# Improving a minibinder against a DUF6036 domain-containing protein

The target is a DUF6036 domain-containing protein from Bacteria.

Target sequence: MNRDFSELLRAFNDHKVDYLVVGAHALAAHGHVRATKDLDVWIRPEIENARRTLQALESYGAPLHDLTEKDLAVPGTVFQIGIPPLRIVILTRIDGVEFAVAWQDRLHTNFGNESAWVISLKHLIANKKASGRPQDLVDVQTIEDGLS

Starting binder sequence: QLDRVSRLLYVVFDGNLSDLRDELDDFIDIVAERYSDVSDAELIIAVVFDRDLSDAELRRLRRAIRRIARAVARDHGINLRALRIRVIFRRRQ

In silico complex, binder last:
């Protein structure tokens, strides 16, 4: 596990940020490992959670640039920290599922020496189906074949 | 269902711009993986340098970066009329 990813997740946990790991690291948590250069973290788009997220990012040492609480409180923001191989992407929305709904089915797992909240498999599938890119549909088929 | 609103797409680069096109391509691919439609969005490209840049350097870099970003967006099928691109220069803390 990338140490910078573990340090980001620790900062989010310490500041009680509501978040879900999504994307390739979420696939890996469900047994479907793919190479990836980034960590994708979906946060609850709400003003109190946005404030905690900014505090966590400051504690982590991320440059905030012009990012505001309002930016993180509305769905549709994508904010990148770093560059490959240390890229972390903060999202306030994904297609196909609402944060509050996904939060109810969240999984607790380990990412290296740190714990993290991860999107459920069913909601990861829902996101990939809604996005509908060829690779996303391949991922869905791979997951569904493994469940048979 | 949530309304589709303007999206803030924020990407950060260090002062090594040799990989800019590839890194923007990867970033836009990440966005497209999570969103079915990327329209009416603001793309903010933050570039971090270890030194101050002259006004002439800033103008030259801004033009070059905007040109690359538009090419990458077009390659991903993003409507260039609906995409606002802003380049920001920052010093490393």
């Amino acid at each position: 596990m990338n140490r910078d990813f573990s340090e980001l997740l620790r900062a989010f946990n310490d500041h009680k940020v509501d978040y879900l790991v999504v994307g390739a690291h979420a696939l890996a948590a469900h047994g479907h490992v793919r190479a990836t250069k980034d960590l994708d973290v979906w946060i609850r788009p709400e003003i109190e959670n946005a404030r905690r997220t900014l505090q966590a990012l400051e504690s982590y040492g991320a440059p905030l640039h012009d990012l505001t609480e309002k930016d993180l409180a509305v769905p549709g923001t994508v904010f990148q920290i770093g560059i490959p191989p240390l890229r972390i992407v903060i999202l306030t929305r994904i297609d196909g599922v609402e944060f509050a709904v996904a939060w109810q089915d969240r999984l607790h797992t380990n990412f290296g020496n740190e714990s993290a909240w991860v999107i459920s498999l069913k909601h990861l599938i829902a996101n990939k189906k809604a996005s509908g890119r060829p690779q996303d549909l391949v991922d869905v088929q791979t997951i569904e074949d493994g469940l048979s | 269902q949530l309304d589709r609103v303007s999206r803030l797409l924020y990407v950060v680069f260090d002062g090594n711009l040799s990989d800019l096109r590839d890194e923007l391509d990867d970033f836009i691919d990440i966005v497209a993986e999570r969103y079915s439609d990327v329209s009416d969005a603001e793309l903010i490209i933050a570039v971090v340098f270890d030194r101050d840049l002259s006004d002439a350097e800033l103008r030259r870099l801004r033009r070059a970066i905007r040109r690359i970003a538009r090419a990458v967006a077009r390659d991903h099928g993003i409507n260039l009329r609906a995409l606002r691109i802003r380049v920001i220069f920052r010093r490393r803390q």

The structures shown here and the effects on binding are all computed predictions; none of them has been measured.

## 1. R34Y and Y35H

What happens when the starting binder takes R34Y at the end of helix 1 together with Y35H in the loop that follows?

Prediction: The pair is predicted to stabilize the complex by a large margin, and it becomes the running best. Before the swap, binder Arg34 forms a salt bridge with the target's Asp40 and packs on Leu91. Tyr34 instead hydrogen-bonds to Asp40 and to the backbone of Gly23, and it packs on Val22, Leu91 and Ile94 as well. His35 keeps the hydrogen bond to the backbone of the target's Arg93 but gives up packing on Val78 and Leu91. A likely reason is that tyrosine, both aromatic and polar, suits a site that mixes greasy residues with an acid, though the two swaps are not separated here.

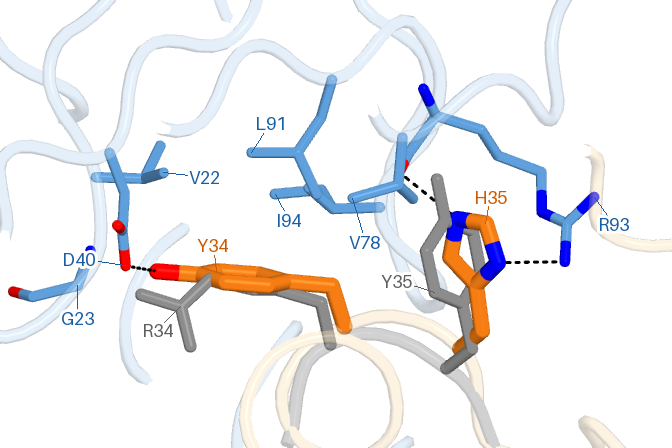
Close-up of R34Y and Y35H, with the old side chains gray, the new ones orange and the target's residues, including Asp40, Leu91, Arg93 and Ile94, blue. In every panel, a dashed line is a polar contact in that particular model; some don't hold up in repeat predictions, and the text doesn't count them.

## 2. L2W, I30W, E33T and S36M

Can the binder take L2W near its start, I30W and E33T in helix 1, and S36M in the loop after it?

Prediction: Together these swaps are predicted to be strongly harmful, so the running best is unchanged. Trp30 gains packing on the target's Val78 and Leu91 while keeping Val89. Thr33 loses a backbone hydrogen bond to Ser131, and position 2 has no steady contact either way. Ser36 had hydrogen-bonded to Asp95 through both its backbone and its side chain; Met36 has neither bond and packs on Val78. The loss of polar partners for Asp95 may outweigh the added greasy surface, but the set cannot show which swap matters most.

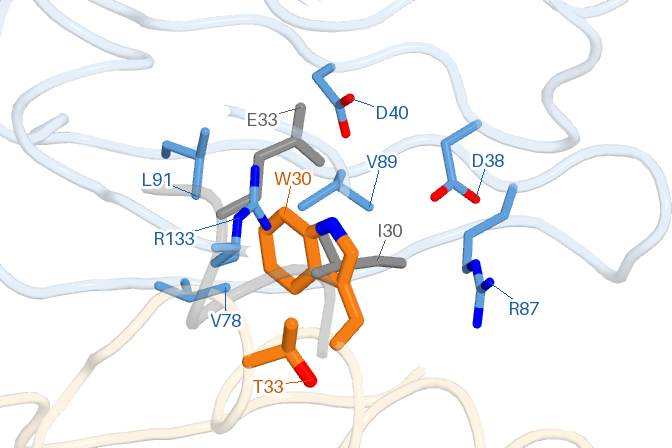
Close-up of I30W and E33T, with the target's Val78, Val89, Leu91 and Arg133 among the residues drawn.

## 3. I30H and S36Y

What do I30H, in the middle of helix 1, and S36Y, in the loop after it, do as a pair?

Prediction: Predicted binding is about the same, and the running best stays in place. Ile30 packs on the target's Val89; His30 keeps that contact and adds a hydrogen bond to Asp40. Tyr36 keeps the backbone hydrogen bond to Asp95 but loses the one serine's side chain made. One polar contact gained and one lost may roughly cancel, although the modelled pose also shifts.

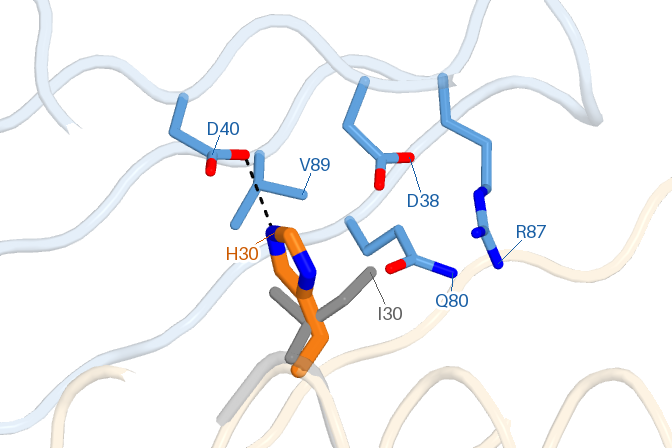
Close-up of I30H, with the target's Asp38, Asp40 and Val89 among the residues drawn.

## 4. L2I, V5M, Y34R and R86K

Does the binder accept arginine at position 34 again, through Y34R, alongside L2I and V5M near its start and R86K in strand 3?

Prediction: The set is expected to reduce affinity, and the running best holds. Arg34 forms salt bridges with the target's Asp38 and Asp40 and still packs on Leu91, but the contacts with Val22, Gly23 and Ile94 are gone. Lys86 gains a salt bridge with Asp66, while Ile2 and Met5 find no steady contact. Charge pairing alone probably does not replace the mixed contacts of tyrosine, a reading that agrees with the first trial.

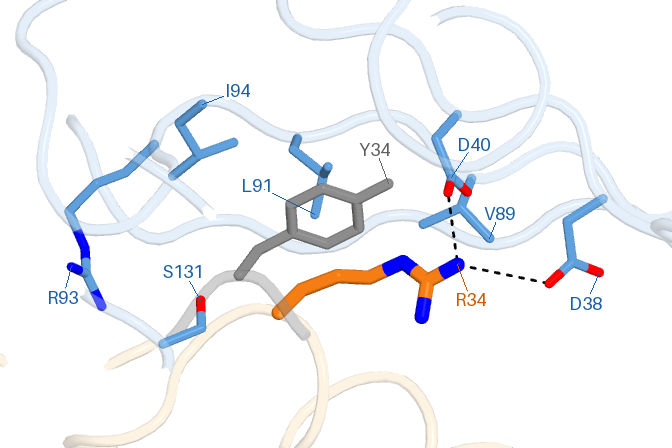
Close-up of Y34R, with the target's Asp38, Asp40, Leu91 and Ile94 among the residues drawn.

## 5. L9T and F13L

How does strand 1 respond to two smaller side chains, L9T and F13L?

Prediction: These swaps are predicted to be tolerated, with no clear change, so they are not carried forward. Thr9 loses packing on the target's Leu67 but keeps Phe79 and the backbone pairing with Val78 and Gln80. Leu13 no longer packs on Ile81. The retained strand pairing may explain why so little changes.

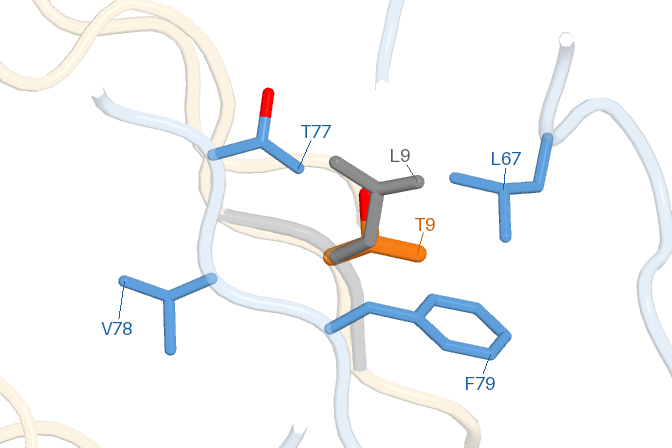
Close-up of L9T, with the target's Leu67, Val78 and Phe79 among the residues drawn.

## 6. F27Q and H35W

What if F27Q, in helix 1, is paired with H35W, in the loop beyond it?

Prediction: Predicted binding is far weaker, and the running best remains. Phe27 packs on the target's Val78 and Gln80; Gln27 loses Val78, though its backbone now hydrogen-bonds to Gln80. Trp35 keeps the hydrogen bond to the backbone of Arg93 and adds packing on Gly76 and Val78. Since position 35 gains contacts, the loss of a greasy aromatic at position 27 is the likelier problem, but this trial does not isolate it.

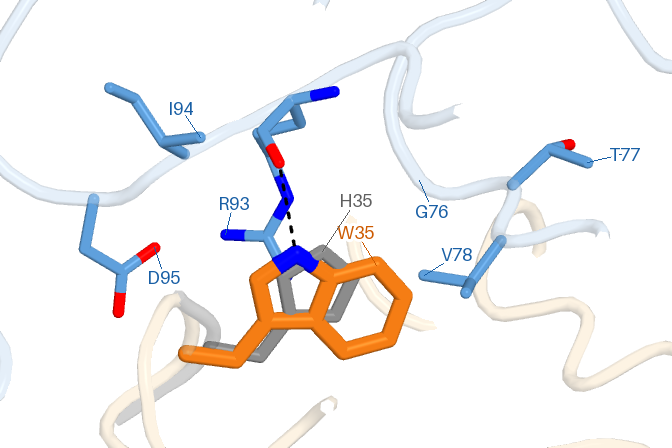
Close-up of H35W, with the target's Gly76, Val78 and Arg93 among the residues drawn.

## 7. D26N, I30A and V31I

Can helix 1 absorb D26N, I30A and V31I at once?

Prediction: The trio is predicted to be damaging, and the running best is kept. Ala30 loses the packing on the target's Val89 that isoleucine provided. Ile31 still packs on Val78, as valine did, and Asn26 gains a backbone hydrogen bond to Arg87 while giving up a negative charge near that arginine. The small alanine probably leaves Val89 poorly covered, though the missing charge could also contribute.

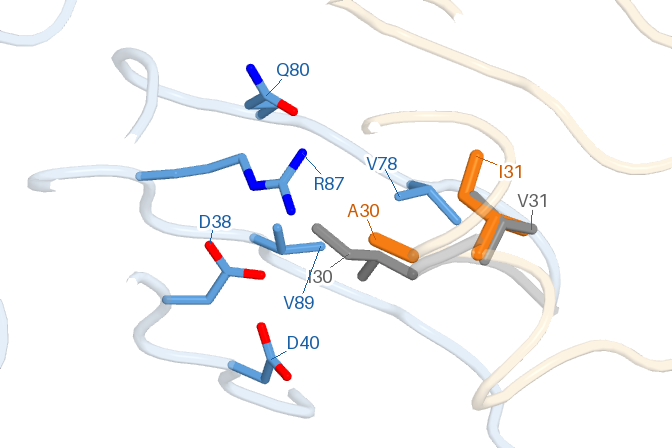
Close-up of I30A and V31I, with the target's Val78, Arg87 and Val89 among the residues drawn.

## 8. R90Y

What does a single swap in strand 3, R90Y, do?

Prediction: It is predicted to be advantageous, and the design carrying it becomes the running best. Arg90 has no steady contact with the target. Tyr90 packs on His65 and Asp66 and hydrogen-bonds to Asp66 and to the backbone of His65. The pose shifts too, but an aromatic ring with a polar group plausibly suits this pair of residues.

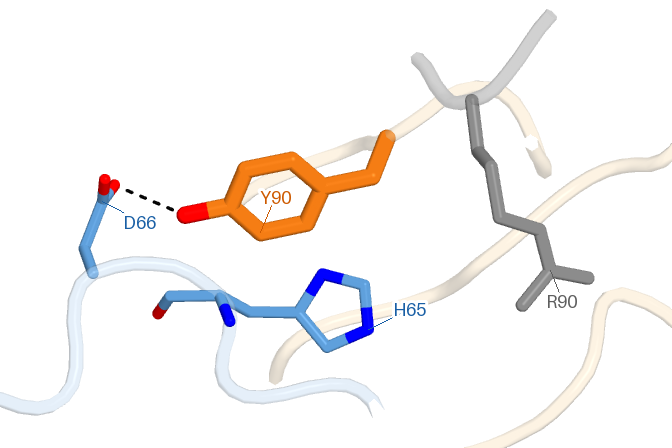
Close-up of R90Y, with the old binder laid onto the new pose and the target's His65 and Asp66 drawn.

## 9. R4P, R7L and A32Q

What follows from R4P near the binder's start, R7L in strand 1 and A32Q in helix 1?

Prediction: Together they are expected to enhance affinity, and this design is the new running best. Leu7 packs on the target's Gly76, which Arg7 only grazes. Pro4 gives up a backbone hydrogen bond to Arg93, and Gln32 makes the same slight contact with Ser131 and Arg133 as alanine. Removing two positive charges from the neighborhood of the target's Arg93 may help, but the credit cannot be divided.

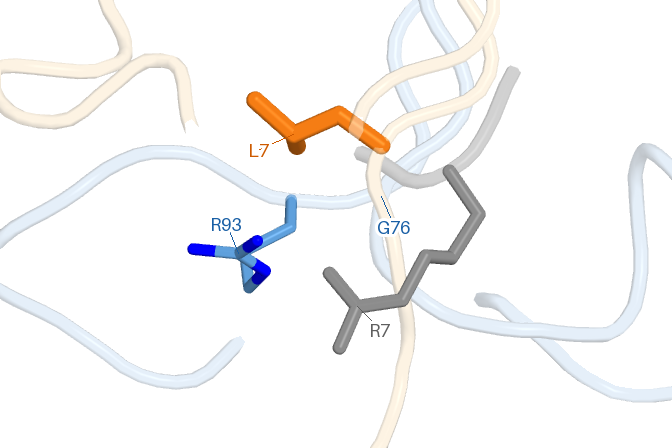
Close-up of R7L, with the target's Gly76 and Arg93 drawn.

## 10. S36G

Is the serine side chain at position 36, in the loop after helix 1, needed, or will S36G do?

Prediction: The swap is predicted to destabilize the complex, leaving the running best as it was. Gly36 keeps the backbone hydrogen bond to the target's Asp95 but loses the side-chain one, along with packing on Ser131. The lost polar contact is a fair explanation. S36Y lost it too without a clear penalty, but there I30H added a hydrogen bond that may have compensated.

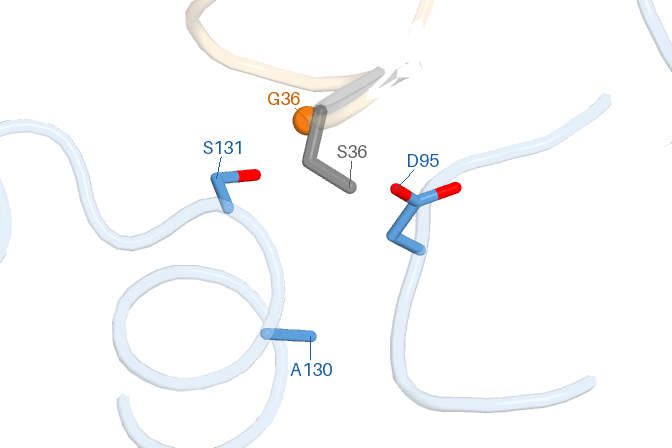
Close-up of S36G, with the target's Asp95, Ala130 and Ser131 drawn.

## 11. L2R, V5N, D14E and I30T

What do L2R and V5N near the binder's start, D14E in a loop and I30T in helix 1 bring together?

Prediction: Predicted binding is stronger, and the set is carried forward as the running best. Leu2 has no steady contact, whereas Arg2 hydrogen-bonds to the backbones of the target's Val74 and Pro75 and to Thr77, and packs on Val74. Thr30 still packs on Val89, while Asn5 and Glu14 make only slight contacts. The long, polar arginine is the most visible gain, though the other swaps may share in it.

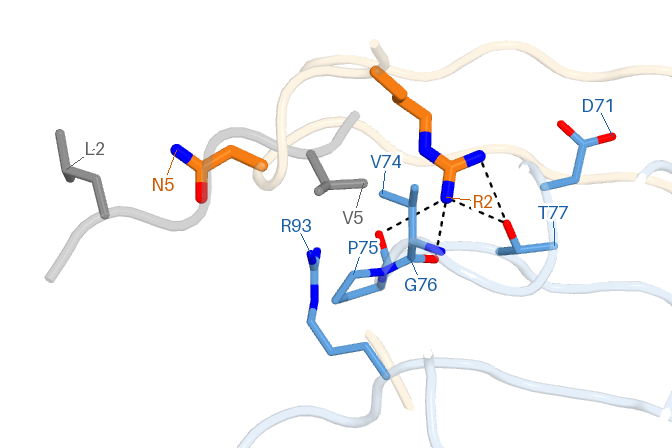
Close-up of L2R and V5N, with the old binder laid onto the new pose and the target's Val74, Pro75 and Thr77 among the residues drawn.

## 12. L8D, Y10V and S36Y

How do L8D and Y10V in strand 1 fare alongside S36Y in the loop after helix 1?

Prediction: The set is predicted to be severely damaging, so the running best stands. Asp8 keeps its backbone pairing with the target's Gly76 and Val78 but no longer packs on Asp71 and Thr77. Val10 loses the hydrogen bond to the backbone of Asp66 and packing on Leu67. Tyr36 again lacks the side-chain hydrogen bond to Asp95. Putting an acid near the target's Asp71 is one plausible cost among several.

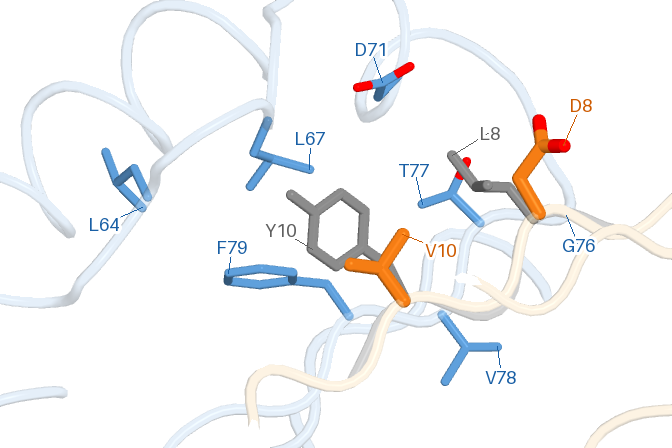
Close-up of Y10V and L8D, with the target's Leu67, Asp71, Thr77 and Phe79 among the residues drawn.

## 13. L8F, Y10F, F27Q and H35K

Would L8F and Y10F in strand 1, F27Q in helix 1 and H35K in the following loop work together?

Prediction: This combination is predicted to weaken binding greatly, and the running best does not change. Phe8 keeps leucine's contacts. Phe10 keeps the strand pairing but loses the hydrogen bond to the backbone of the target's Asp66, and Gln27 again gives up Val78. Lys35 loses its hydrogen bond to the backbone of Arg93 and sits close to that residue's like charge. This repulsion may add to the other losses.

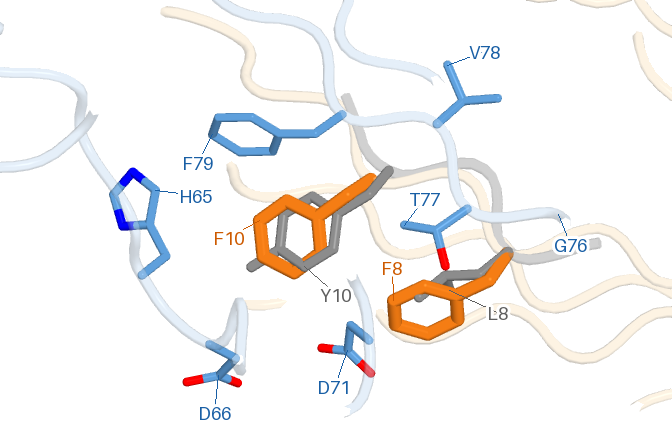
Close-up of Y10F and L8F, with the target's His65, Asp66, Asp71 and Phe79 among the residues drawn.

## 14. L8D, Y34W and Y90R

Can tryptophan stand in at position 34 through Y34W, with L8D in strand 1 and Y90R in strand 3?

Prediction: The three swaps are predicted to be harmful, and the running best is retained. Trp34 still packs on the target's Val22, Asp40, Leu91 and Ile94, but its hydrogen bonds to Asp40 and the backbone of Gly23 are lost. Asp8 lies near the like charge of Asp71, and Arg90 loses His65 and Asp66. Tryptophan keeps the aromatic bulk without the hydroxyl, which may be part of the cost.

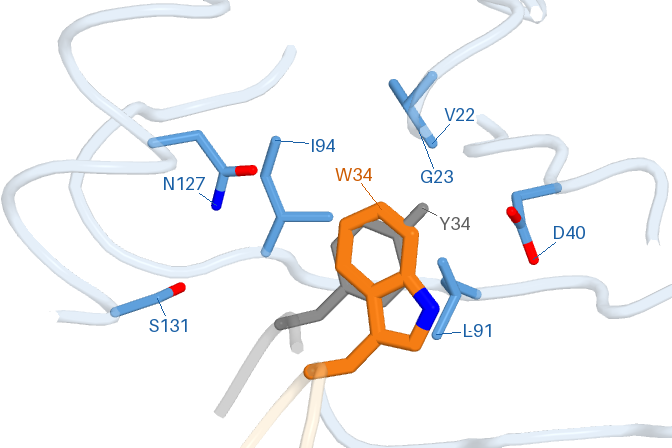
Close-up of Y34W, with the target's Val22, Gly23, Asp40 and Ile94 among the residues drawn.

## 15. R2L, Y10F, Y34R and Y90R

What results from R2L near the binder's start, Y10F in strand 1, Y34R in helix 1 and Y90R in strand 3?

Prediction: Affinity is expected to fall sharply, and the running best stays. Leu2 and Arg90 are left with no steady contact. Phe10 loses its hydrogen bond to the backbone of the target's Asp66 while keeping its packing. Arg34 trades its broader contacts for salt bridges with Asp38 and Asp40. Several polar contacts vanish at once, which probably accounts for much of the drop without ranking the four swaps.

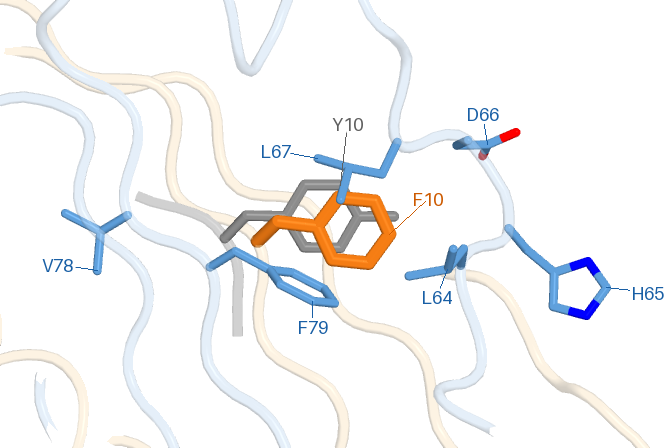
Close-up of Y10F, with the target's His65, Asp66, Leu67 and Phe79 among the residues drawn.

## 16. L7W, L8F and V12S

Does strand 1 benefit from larger side chains, L7W and L8F, next to a smaller polar one, V12S?

Prediction: No; the set is predicted to destabilize the complex, and the running best is untouched. Trp7 adds packing on the target's Arg93, and Phe8 holds leucine's contacts. Ser12 gains a hydrogen bond to His65 but loses packing on Pro63 and Phe79. Arg2 also loses its hydrogen bonds to the backbones of Val74 and Pro75. Serine is probably too small and polar for that greasy patch, though the bulkier neighbors could also be at fault.

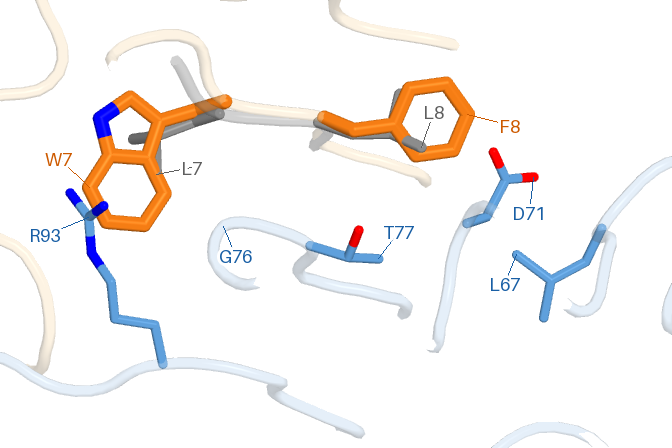
Close-up of L8F and L7W, with the target's Asp71, Gly76, Thr77 and Arg93 among the residues drawn.

## 17. F27H and Y34K

How does helix 1 take F27H and Y34K together?

Prediction: The pair is predicted to be highly damaging, so the running best is preserved. His27 still packs on the target's Val78 and Gln80 and even adds a hydrogen bond to Gln80. Lys34 forms a salt bridge with Asp40 but loses Val22 and the hydrogen bond to the backbone of Gly23. As at the earlier arginine swaps, charge may be a poor substitute for tyrosine's mixed contacts, yet the contacts alone do not fully explain so large a drop.

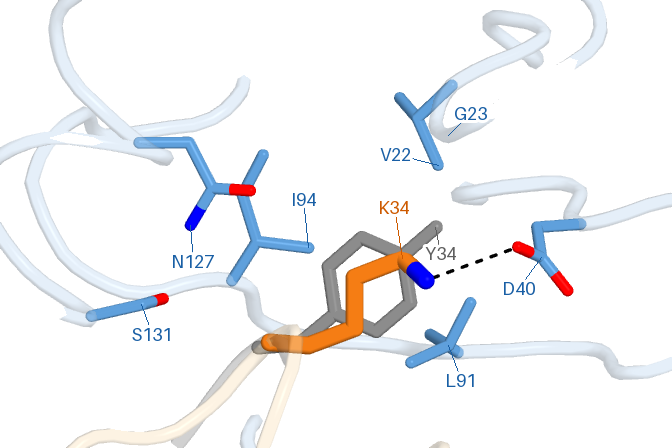
Close-up of Y34K, with the target's Val22, Gly23, Asp40 and Leu91 among the residues drawn.

## 18. E33Q and Y90L

What do E33Q in helix 1 and Y90L in strand 3 do side by side?

Prediction: The two are predicted to be harmless, with binding about level, and the running best remains. Gln33 keeps the backbone hydrogen bond to the target's Ser131 and packing on Arg133, and it no longer places a negative charge near Asp40 and Asp136. Leu90 still packs on His65 but loses Asp66 and its hydrogen bond. Relief from repulsion may offset that loss.

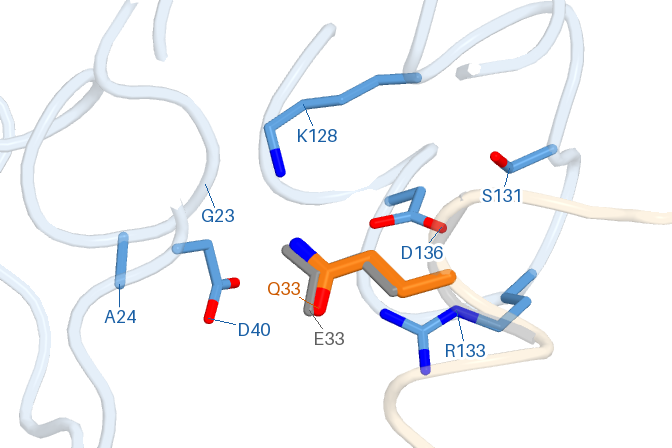
Close-up of E33Q, with the target's Asp40, Ser131, Arg133 and Asp136 among the residues drawn.

## Which design ends up best?

The best design overall is the one formed by L2R, V5N, D14E and I30T on top of the earlier gains. It is predicted to bind far more strongly than the starting binder.

Final binder sequence: QRDPNSLLLYVVFEGNLSDLRDELDDFIDTVQEYHSDVSDAELIIAVVFDRDLSDAELRRLRRAIRRIARAVARDHGINLRALRIRVIFYRRQ

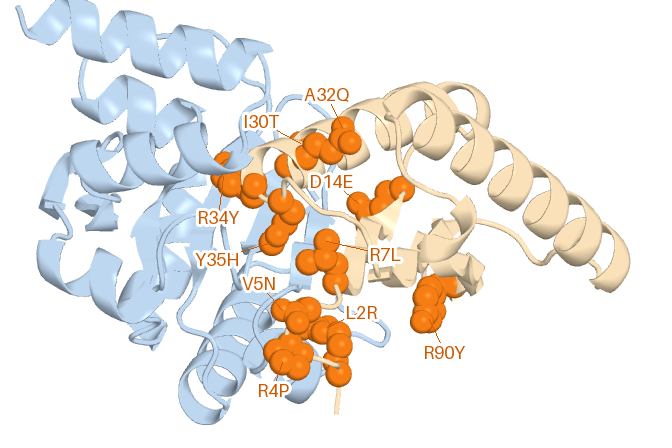
The whole final complex, with the target pale blue, the binder pale orange and the side chains that differ from the start shown as orange spheres.

## What does this target want from a binder?

The predictions favor tyrosine at position 34, where it meets the target's Val22, Gly23, Asp40, Leu91 and Ile94. Arginine, lysine and tryptophan all appear there in weaker designs, though always beside other swaps. Tyrosine at 90 is favored over arginine by a clean single-swap trial, because it reaches His65 and Asp66; leucine may be tolerated.

Serine at 36 is worth keeping for Asp95, since glycine alone weakens predicted binding. In strand 1, backbone pairing with the target's Val78 and Gln80 anchors the interface, with leucine at 8 and tyrosine at 10 the safest choices seen. Phenylalanine at 27 covers Val78, and every set replacing it does much worse. Position 30 accepts threonine and perhaps histidine, while alanine and tryptophan appear only in losing sets. Arginine at 2 looks useful for reaching Val74, Pro75 and Thr77.

What to avoid follows from the same chemistry: an acid at 8 near Asp71, a lysine at 35 near Arg93, and a bare salt bridge in place of Tyr34. These cautions come from combined swaps, so they are leanings rather than rules.